# An antibody Fv against a DUF433 domain-containing protein, swap by swap

A tryptophan sits at the end of a helix in the target, a DUF433 domain-containing protein, with a phenylalanine beside it. Elsewhere, the target's loops carry several arginines. All the structures and binding effects described here were computed, not measured.

Target: MTTQEKSETQPLSWEDCPGVARNPRRVGGAWTFGNTRLPLYIVFQNLASGATIEEVAQWFEGITEQQVKEVLAHLARMLEQDRVKEEPPE

Starting Fv: VH: EVQLVESGGGLVQPGGSLRLSCAASGFKFVPYYIHWVRQAPGKGLEWVASILPNSDNTSYADSVKGRFTISADTSKNTAYLQMNSLRAEDTAVYYCARSPPWGFTPENGFYLEYWGQGTLVTVSS VL: DIQMTQSPSSLSASVGDRVTITCRASQSVDDDLVAWYQQKPGKAPKLLIYSTDKLQSGVPSRFSGSRSGTDFTLTISSLQPEDFATYYCQQGDDLEVFTFGQGTKVELK

Folding the sequences together gives this model.
Amino acid sequence: MTTQEKSETQPLSWEDCPGVARNPRRVGGAWTFGNTRLPLYIVFQNLASGATIEEVAQWFEGITEQQVKEVLAHLARMLEQDRVKEEPPE
Amino acid sequence: EVQLVESGGGLVQPGGSLRLSCAASGFKFVPYYIHWVRQAPGKGLEWVASILPNSDNTSYADSVKGRFTISADTSKNTAYLQMNSLRAEDTAVYYCARSPPWGFTPENGFYLEYWGQGTLVTVSS
Amino acid sequence: DIQMTQSPSSLSASVGDRVTITCRASQSVDDDLVAWYQQKPGKAPKLLIYSTDKLQSGVPSRFSGSRSGTDFTLTISSLQPEDFATYYCQQGDDLEVFTFGQGTKVELK
């Protein structure tokens, strides 16, 4: 089932994001980039502090700018699916 | 060369406050976690607090939660530990330490590569 | 919450002895990583071993680390006079919770 097909029939999760992984025995079971121990939340914290995607990819060896962009795109799709639609009043 | 220098220790009464500083040189804080680890006289090592600078993302040991605040000033390359409502059991040497940048191989864990020399805090009547 | 239980709490040994210190994790985790530190009186701890079995730069090769299940071991193959110190293990897998063992004091017999 592709990410797009799942988003039309089921809620997306991080299991659907290419290039991330979870191991219950690593980093408290946090979602990480691919074959790294780098939690997604560490990258989000750095971006929130004002770091650029380029800086993050430079500081944290083993990830690329493209991987960070793909994770952000997946987060956007998860949030879009989770929105509440409001019917107009009669 | 990487250096961490703690300061601000001293004698304080129970219920008092003290602010510790950890000045770093030879590296910039931004991609690194900075930690405080303490050691009571004749006792083992106890983690106290951690910060990811610029984000104010912090974590604390249960024994100090609500009383201690870790912070950082990246323009001064300095971390701080504000200690309030001090108790006798907070008497310890307080070390500042750095862990390496996260995550470039699956086999690298979290470890304290560089340590300062510590600053003594004594909480006594 | 992973607790690290160190044993023994102290030991007496002679120069040249093989010394083994064990740190046991309270839970079995597949990729648990442990660091080992040496501390001499009045000094800051010094990193010896990271990621269970990797030797820190500048640390003599007589120090080694290993793992068997939830037991992590620091070995000094031939104890030297400068190795009389207290040794700590530390669980290195969780950024937000640091757990140290209680320490092992290695004393001259």
């Amino acid at each position: 089932m592709t990410t797009q097909e799942k988003s039309e029939t089921q809620p997306l999760s991080w299991e659907d994001c290419p290039g991330v992984a979870r191991n219950p025995r690593r980093v408290g079971g946090a979602w990480t980039f691919g074959n790294t121990r780098l939690p997604l939340y560490i990258v989000f914290q750095n971006l929130a502090s004002g770091a650029t995607i380029e800086e993050v990819a430079q500081w944290f060896e083993g990830i690329t700018e493209q991987q960070v962009k793909e994770v952000l795109a997946h987060l956007a799709r998860m949030l879009e699916q989770d929105r509440v639609k409001e019917e107009p009043p009669e | 060369e990487v250096q961490l220098v703690e300061s601000g220790g001293g004698l304080v009464q129970p219920g008092g406050s003290l602010r510790l500083s950890c000045a770093a040189s030879g590296f910039k804080f931004v991609p690194y976690y900075i930690h405080w680890v303490r050691q009571a006289p004749g006792k083992g090592l106890e983690w106290v607090a951690s910060i990811l600078p610029n984000s104010d993302n912090t974590s604390y040991a249960d024994s100090v939660k609500g009383r201690f605040t870790i912070s950082a000033d990246t323009s001064k390359n300095t971390a701080y530990l504000q200690m309030n409502s001090l108790r006798a059991e907070d008497t310890a040497v307080y070390y500042c330490a750095r862990s390496p940048p996260w995550g470039f191989t699956p086999e690298n864990g979290f470890y304290l590569e560089y340590w300062g020399q510590g600053t003594l805090v004594t909480v006594s009547s | 919450d992973i607790q690290m239980t160190q044993s023994p709490s102290s030991l007496s040994a002679s120069v040249g002895d093989r010394v083994t210190i064990t740190c046991r994790a309270s839970q079995s985790v597949d990729d648990d990583l442990v660091a080992w530190y040496q501390q001499k009186p009045g000094k800051a701890p010094k990193l010896l071993i990271y990621s269970t079995d990797k030797l820190q730069s500048g640390v003599p090769s007589r120090f080694s680390g290993s793992r068997s299940g939830t037991d992590f071991t620091l070995t000094i193959s031939s104890l030297q006079p400068e190795d009389f110190a207290t040794y700590y293990c530390q669980q290195g897998d969780d950024l937000e919770v640091f757990t140290f063992g209680q320490g092992t004091k290695v004393e001259l017999k």

Binder residues are marked HC (heavy chain) or LC (light chain), and unmarked residues belong to the target. Numbering is sequential along each chain and follows no antibody scheme. The starting Fv could not be placed reliably on the target. Each design was built on, and compared with, the best design so far.

## HC Ser55→Asp/Gly109→Ser

With HC Ser55→Asp/Gly109→Ser, the modelled interface deteriorated. The swaps added a negative charge to CDR-H2 and a hydroxyl to CDR-H3. Neither version had a dependable pose, so contacts could not explain the decline.

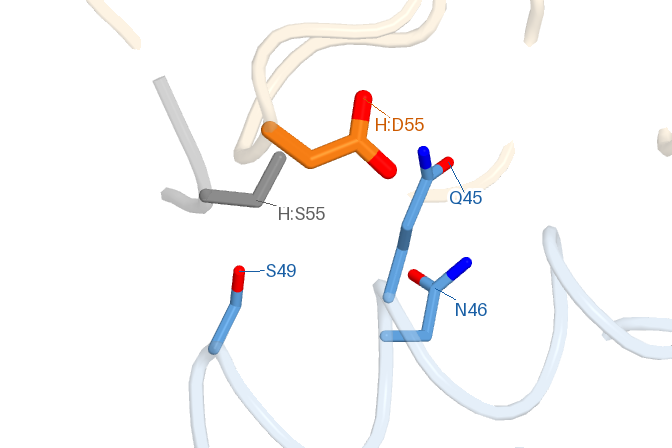
HC Ser55→Asp near target Gln45, Asn46 and Ser49, with the old side chain gray, the new one orange and target residues blue. The close-ups each come from a single predicted structure, whose polar contacts are dashed; the discussion ignores those that don't recur across predictions.

## HC Pro106→Gln/Asn108→Glu

HC Pro106→Gln/Asn108→Glu left the modelled interface about the same. Removing a rigid ring and adding an acid in CDR-H3 did not settle the Fv's placement, and the starting design stayed.

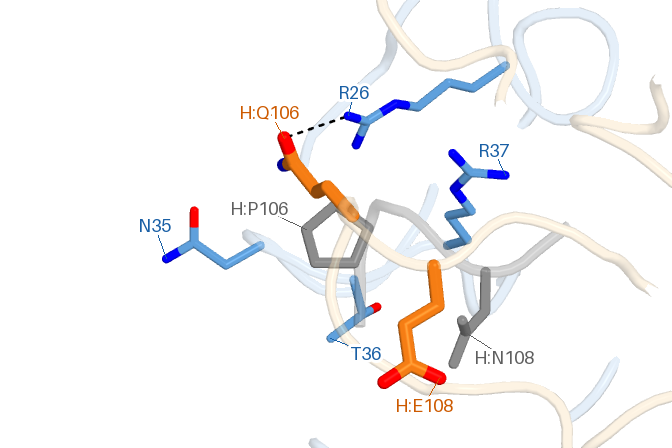
HC Pro106→Gln/Asn108→Glu with target Arg26, Asn35, Thr36 and Arg37.

## HC Phe29→Arg/Pro31→Ile

The swaps HC Phe29→Arg/Pro31→Ile improved the modelled interface greatly, and a credible pose emerged. In CDR-H1, HC Arg29 formed a salt bridge with Glu55 and lay against Trp59, a natural pairing for a long, positively charged side chain. HC Ile31 rested on Asn46 and made a backbone hydrogen bond to it. Replacing proline frees a backbone NH and may have let the loop reshape, though the swaps' contributions could not be separated. Both were carried forward.

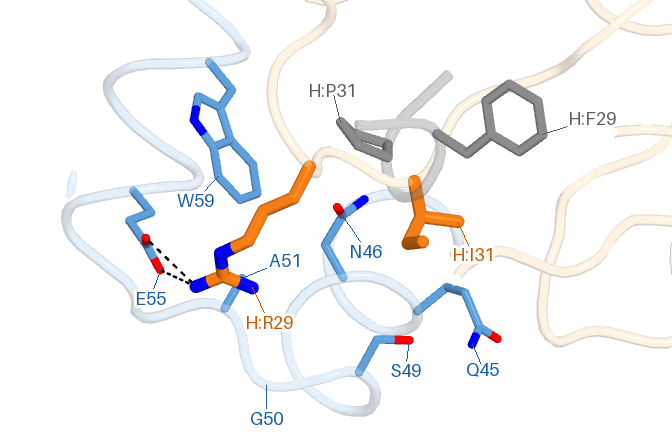
HC Phe29→Arg/Pro31→Ile near target Asn46, Glu55 and Trp59, with the old binder laid onto the new pose.

## HC Ile31→Met/Pro53→Gly

After HC Ile31→Met/Pro53→Gly, the modelled interface deteriorated sharply. HC Met31 kept the backbone bond to Asn46 but leaned on Gln45 instead. HC Gly53 lost the proline's faint touch on Gln45, and neighboring HC Asn54 lost its hydrogen bonds to Gln45 and Ser49. A floppier CDR-H2 may have contributed.

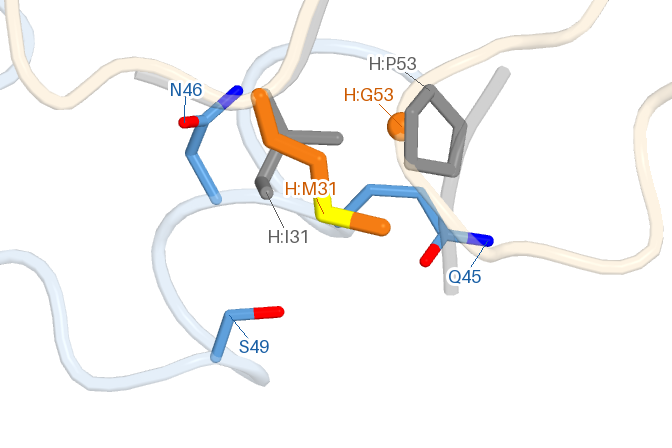
HC Ile31→Met/Pro53→Gly with target Gln45, Asn46 and Ser49.

## HC Glu107→Tyr/LC Asp94→Trp

HC Glu107→Tyr/LC Asp94→Trp caused a large deterioration in the modelled interface. HC Tyr107 gave up the glutamate's marginal contact with Arg37. In CDR-L3, where the aspartate had only grazed Val27 and Gly28, LC Trp94 spread along Arg25 through Gly28. The pose shifted, however, and HC Tyr32 left Ile42 and Phe60. The added bulk may have bought local contact at the expense of the overall fit.

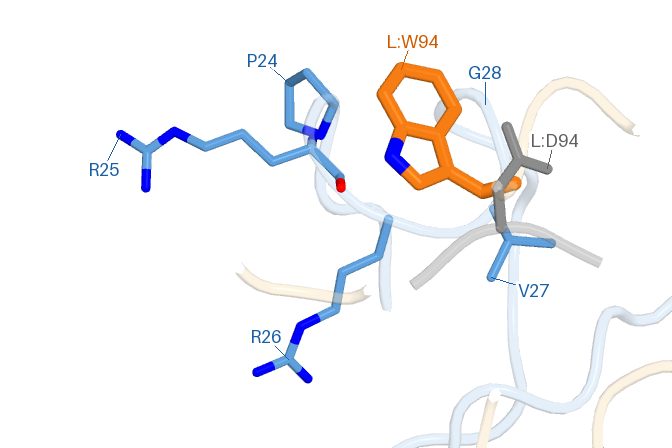
LC Asp94→Trp beside the target stretch from Pro24 to Gly28.

## HC Val30→Trp/Asn54→Gln

Under HC Val30→Trp/Asn54→Gln, the modelled interface deteriorated severely and the pose became unreliable. HC Val30 had nestled against Trp59 and Phe60, while HC Asn54 had hydrogen-bonded to Gln45 and Ser49. Both replacements were larger and may have crowded these close fits.

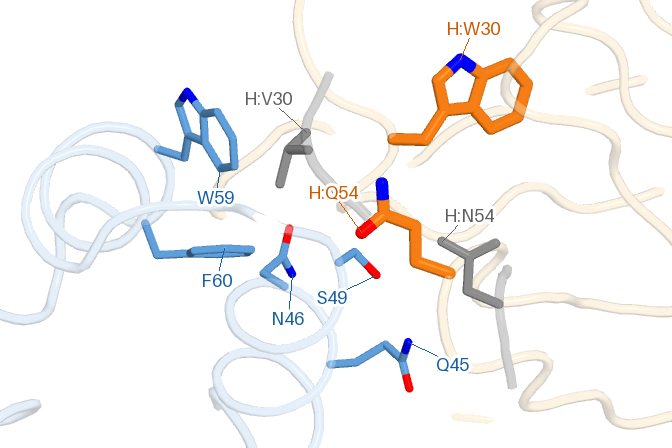
HC Val30→Trp/Asn54→Gln, laid onto the earlier pose, with target Gln45, Ser49, Trp59 and Phe60.

## HC Gly103→Pro/Phe104→Leu

The modelled interface improved with HC Gly103→Pro/Phe104→Leu. Where glycine had just brushed Glu61, HC Pro103 sat against Thr36, Leu38, Phe60, Glu61 and Gly62. Its ring plausibly both filled this spot and stiffened CDR-H3. HC Leu104 traded the phenylalanine's contact with Leu38 for a backbone-to-backbone hydrogen bond with Arg37. In CDR-L1, LC Asp30 and LC Asp31 gained salt bridges to Arg25 and Arg37, respectively. Both swaps joined the best design so far.

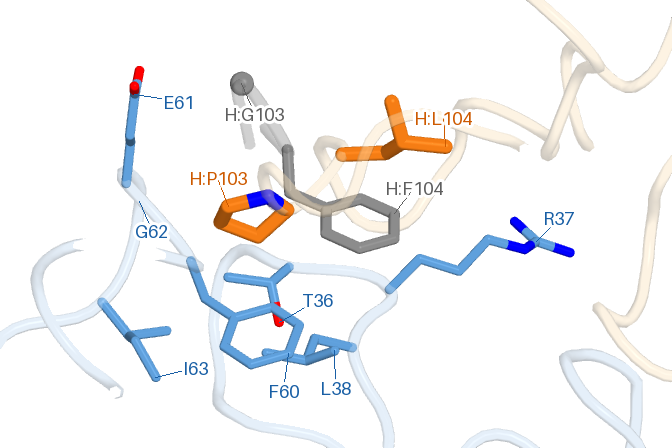
HC Gly103→Pro/Phe104→Leu near target Arg37, Leu38, Phe60 and Glu61, with the old binder laid onto the new pose.

## HC Tyr32→Ala/Asn54→Ala

With HC Tyr32→Ala/Asn54→Ala, the modelled interface deteriorated greatly. The HC Tyr32 ring had covered hydrophobic Ile42 and Phe60, and HC Asn54 had bonded to Gln45 and Ser49. Neither alanine held a lasting contact, so nonpolar packing and hydrogen bonding disappeared together.

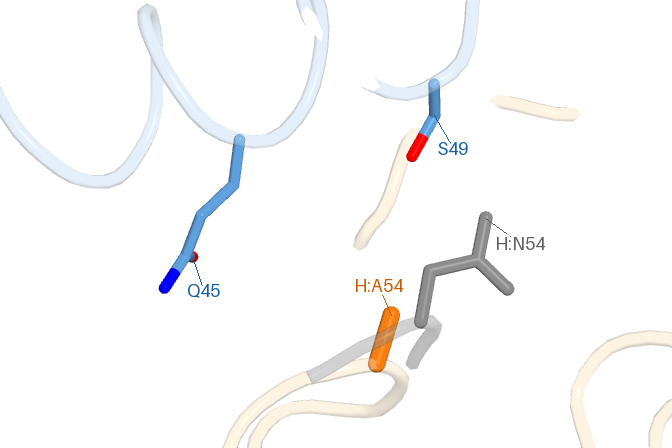
HC Asn54→Ala with target Gln45 and Ser49.

## HC Asn54→Ala/LC Asp31→Leu

HC Asn54→Ala/LC Asp31→Leu made the modelled interface deteriorate. HC Ala54 again lacked the asparagine's hydrogen bonds. LC Asp31 had formed salt bridges with Arg26 and Arg37, whereas uncharged leucine only skimmed Arg37. The bridge from LC Asp30 to Arg25 also went. Both sites appeared to suit polar partners.

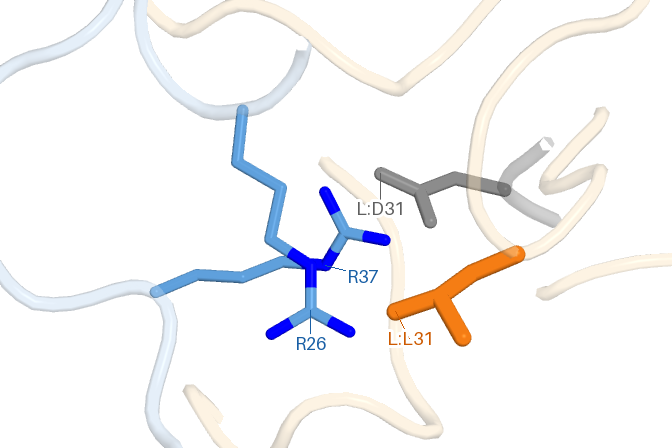
LC Asp31→Leu with target Arg26 and Arg37.

## HC Asn54→Asp/Pro106→Ala

The modelled interface was essentially unchanged by HC Asn54→Asp/Pro106→Ala. HC Asp54, similar in shape to asparagine, kept the Ser49 hydrogen bond but not the one to Gln45. HC Ala106 retained the proline's contact with Thr36 and backbone bond to Arg37, while a backbone bond to Asn35 replaced the one to Arg26. Main-chain bonds need no particular side chain, which may explain the tolerance. Neither swap was kept.

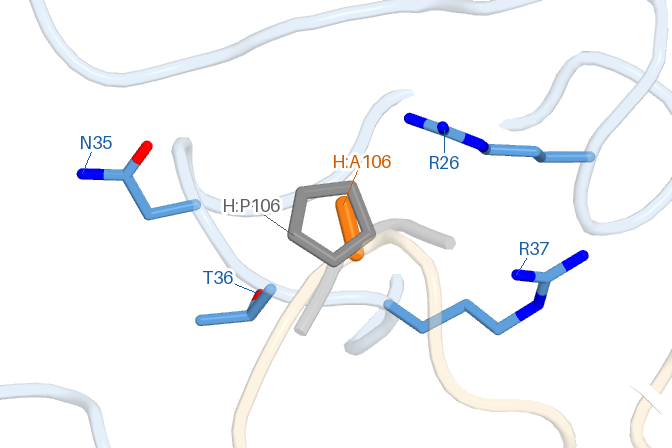
HC Pro106→Ala with target Arg26, Asn35, Thr36 and Arg37.

## HC Pro103→Leu/LC Asp30→Glu

Following HC Pro103→Leu/LC Asp30→Glu, the modelled interface deteriorated. HC Leu103 kept only a glancing contact with Glu61 from the proline's broad footprint. LC Glu30 had the same charge as aspartate yet lost the Arg25 salt bridge, and LC Asp31 lost its bridge to Arg37. Geometry seemed to matter as well as chemical class.

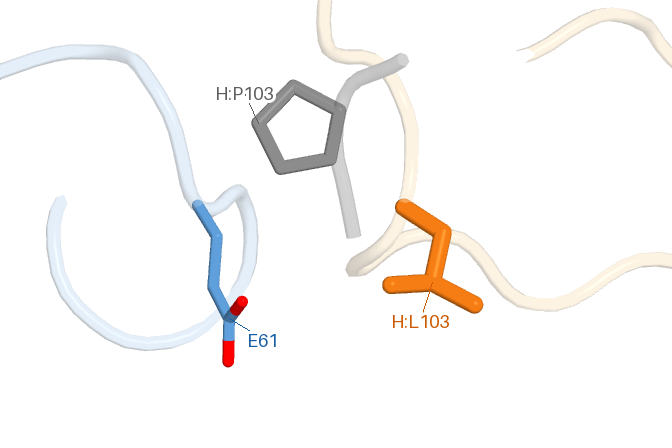
HC Pro103→Leu near target Glu61, with the old binder laid onto the new pose.

## HC Pro103→Ile/Pro106→Asp

HC Pro103→Ile/Pro106→Asp led the modelled interface to deteriorate. HC Asp106 added a salt bridge to Arg26 and hydrogen bonds to the Asn35 and Thr36 backbone. But HC Ile103 made none of the proline's contacts, and the light chain lost bridges from LC Asp30 to Arg25 and LC Asp31 to Arg37. These losses apparently outweighed the new bonds.

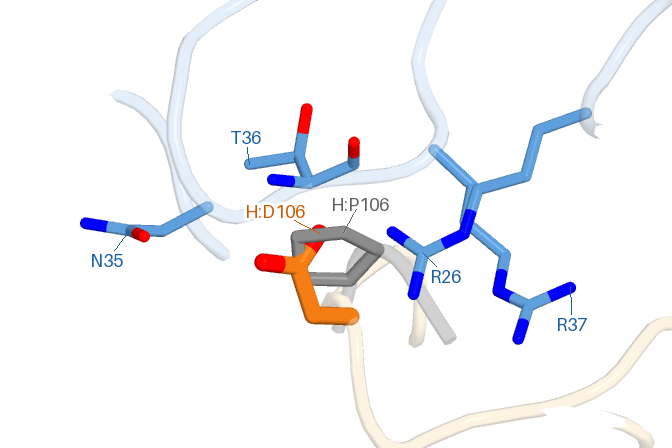
HC Pro106→Asp with target Arg26, Asn35, Thr36 and Arg37.

## HC Val30→Phe/Pro101→Ile

The pair HC Val30→Phe/Pro101→Ile brought a steep deterioration in the modelled interface, leaving no trustworthy pose. HC Val30 had touched Trp59 and Phe60, and HC Pro101 had met Phe60 from CDR-H3. The replacements were hydrophobic too, so excess bulk or an altered loop shape was the likelier cause.

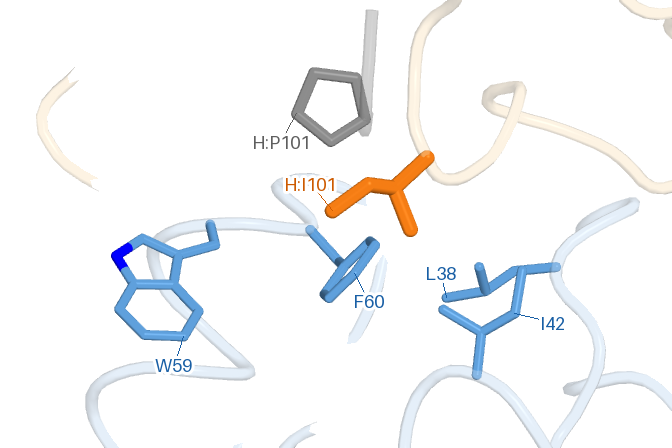
HC Pro101→Ile, laid onto the earlier pose, with target Leu38, Ile42, Trp59 and Phe60.

## HC Ile31→Gly/Pro103→Gly

With HC Ile31→Gly/Pro103→Gly, the modelled interface deteriorated heavily. HC Gly31 let go of Asn46, and HC Gly103 kept only light contact with Thr36 through Leu38. The pose moved, pulling HC Lys28 off Trp59, HC Val30 off Phe60 and HC Tyr32 off Ile42. The glycines removed packing surface and probably loosened both loops.

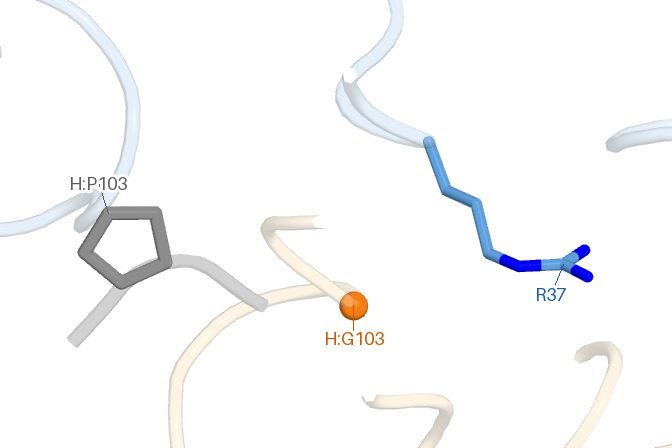
HC Pro103→Gly near target Arg37, with the old binder laid onto the new pose.

## HC Arg29→Lys/Glu107→Ser

HC Arg29→Lys/Glu107→Ser made little difference to the modelled interface and was not adopted. HC Lys29 stayed against Trp59 but lacked the Glu55 salt bridge, suggesting that the bridge was dispensable. HC Ser107, like the glutamate, remained at the fringe of Arg26 and Arg37.

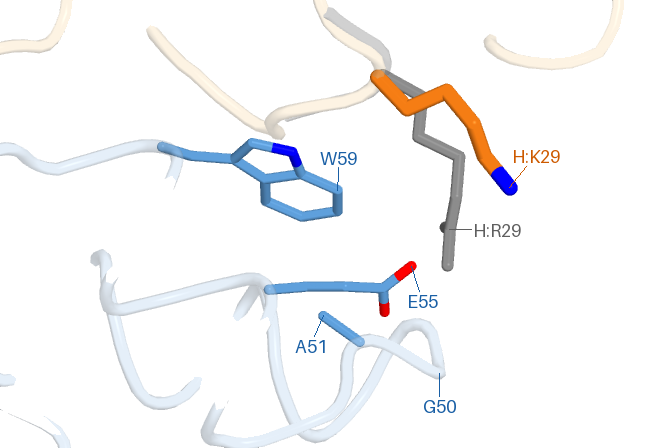
HC Arg29→Lys with target Gly50, Ala51, Glu55 and Trp59.

## HC Val30→Pro/LC Gly92→Ile

The modelled interface deteriorated greatly after HC Val30→Pro/LC Gly92→Ile. HC Pro30 still met Trp59 and Phe60, and LC Ile92 lost only the glycine's slight contact with Arg37, so direct contacts explained little. Elsewhere, HC Lys28 left Trp59 and HC Tyr33 came off Tyr41. Either swap may have distorted its loop.

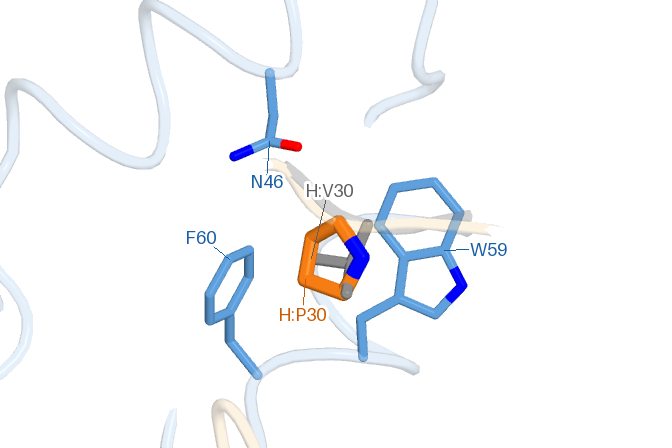
HC Val30→Pro with target Asn46, Trp59 and Phe60.

## HC Thr105→Pro/Gly109→Arg

With HC Thr105→Pro/Gly109→Arg, the modelled interface deteriorated drastically and the placement became uncertain. Both original residues had only skirted Arg37, with HC Thr105 also near Asn35 and Thr36. The proline may have bent CDR-H3, or the arginine may have been repelled by the target's own arginines.

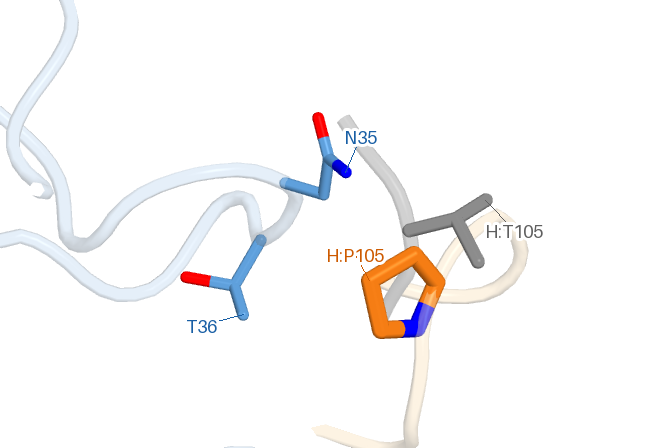
HC Thr105→Pro with target Asn35 and Thr36.

## The best design and what this target wants

The best design overall carried HC Phe29→Arg/Pro31→Ile/Gly103→Pro/Phe104→Leu. Its modelled interface was greatly improved over the start, and its pose was predicted with confidence.

Final Fv: VH: EVQLVESGGGLVQPGGSLRLSCAASGFKRVIYYIHWVRQAPGKGLEWVASILPNSDNTSYADSVKGRFTISADTSKNTAYLQMNSLRAEDTAVYYCARSPPWPLTPENGFYLEYWGQGTLVTVSS VL: DIQMTQSPSSLSASVGDRVTITCRASQSVDDDLVAWYQQKPGKAPKLLIYSTDKLQSGVPSRFSGSRSGTDFTLTISSLQPEDFATYYCQQGDDLEVFTFGQGTKVELK

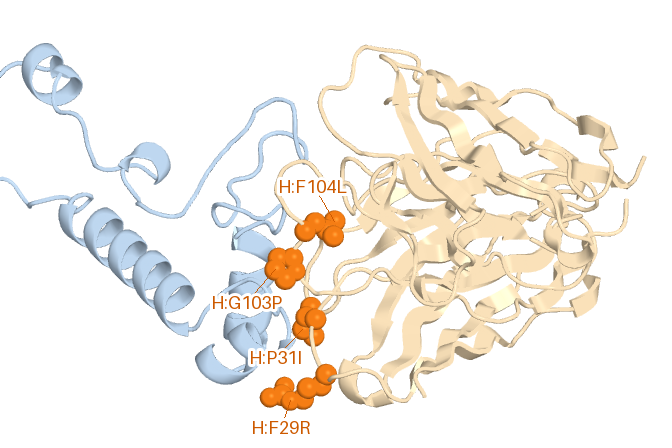
The whole final complex, with the target pale blue, the binder pale orange and side chains that differ from the start as orange spheres.

Because swaps came in pairs, preferences at single positions remain inferences. Around Trp59, Phe60 and Ile42, the predictions favored a close nonpolar fit: compact HC Val30 and HC Pro101, aromatic HC Tyr32, and a long arginine or lysine at HC 29. Along the helix from Tyr41 to Ser49, they favored HC Tyr33 against Tyr41, HC Ile31 against Asn46, and a short hydrogen-bonding asparagine or aspartate at HC 54.

In CDR-H3, the predictions favored proline at HC 103, between Leu38 and Phe60, with backbone bonds to Arg37 from HC 104 and HC 106. Facing Arg25, Arg26 and Arg37, they favored short acidic side chains, supplied by LC Asp30, LC Asp31 and LC Asp93. HC 106 and HC 107 tolerated small replacements.

The changes to avoid, judging by these predictions, were aromatics or proline at HC 30, replacing HC Pro103, trimming contact residues to alanine or glycine at HC 31, HC 32 or HC 54, removing the light chain's negative charges, and adding bulk at HC Gly109 or LC Gly92.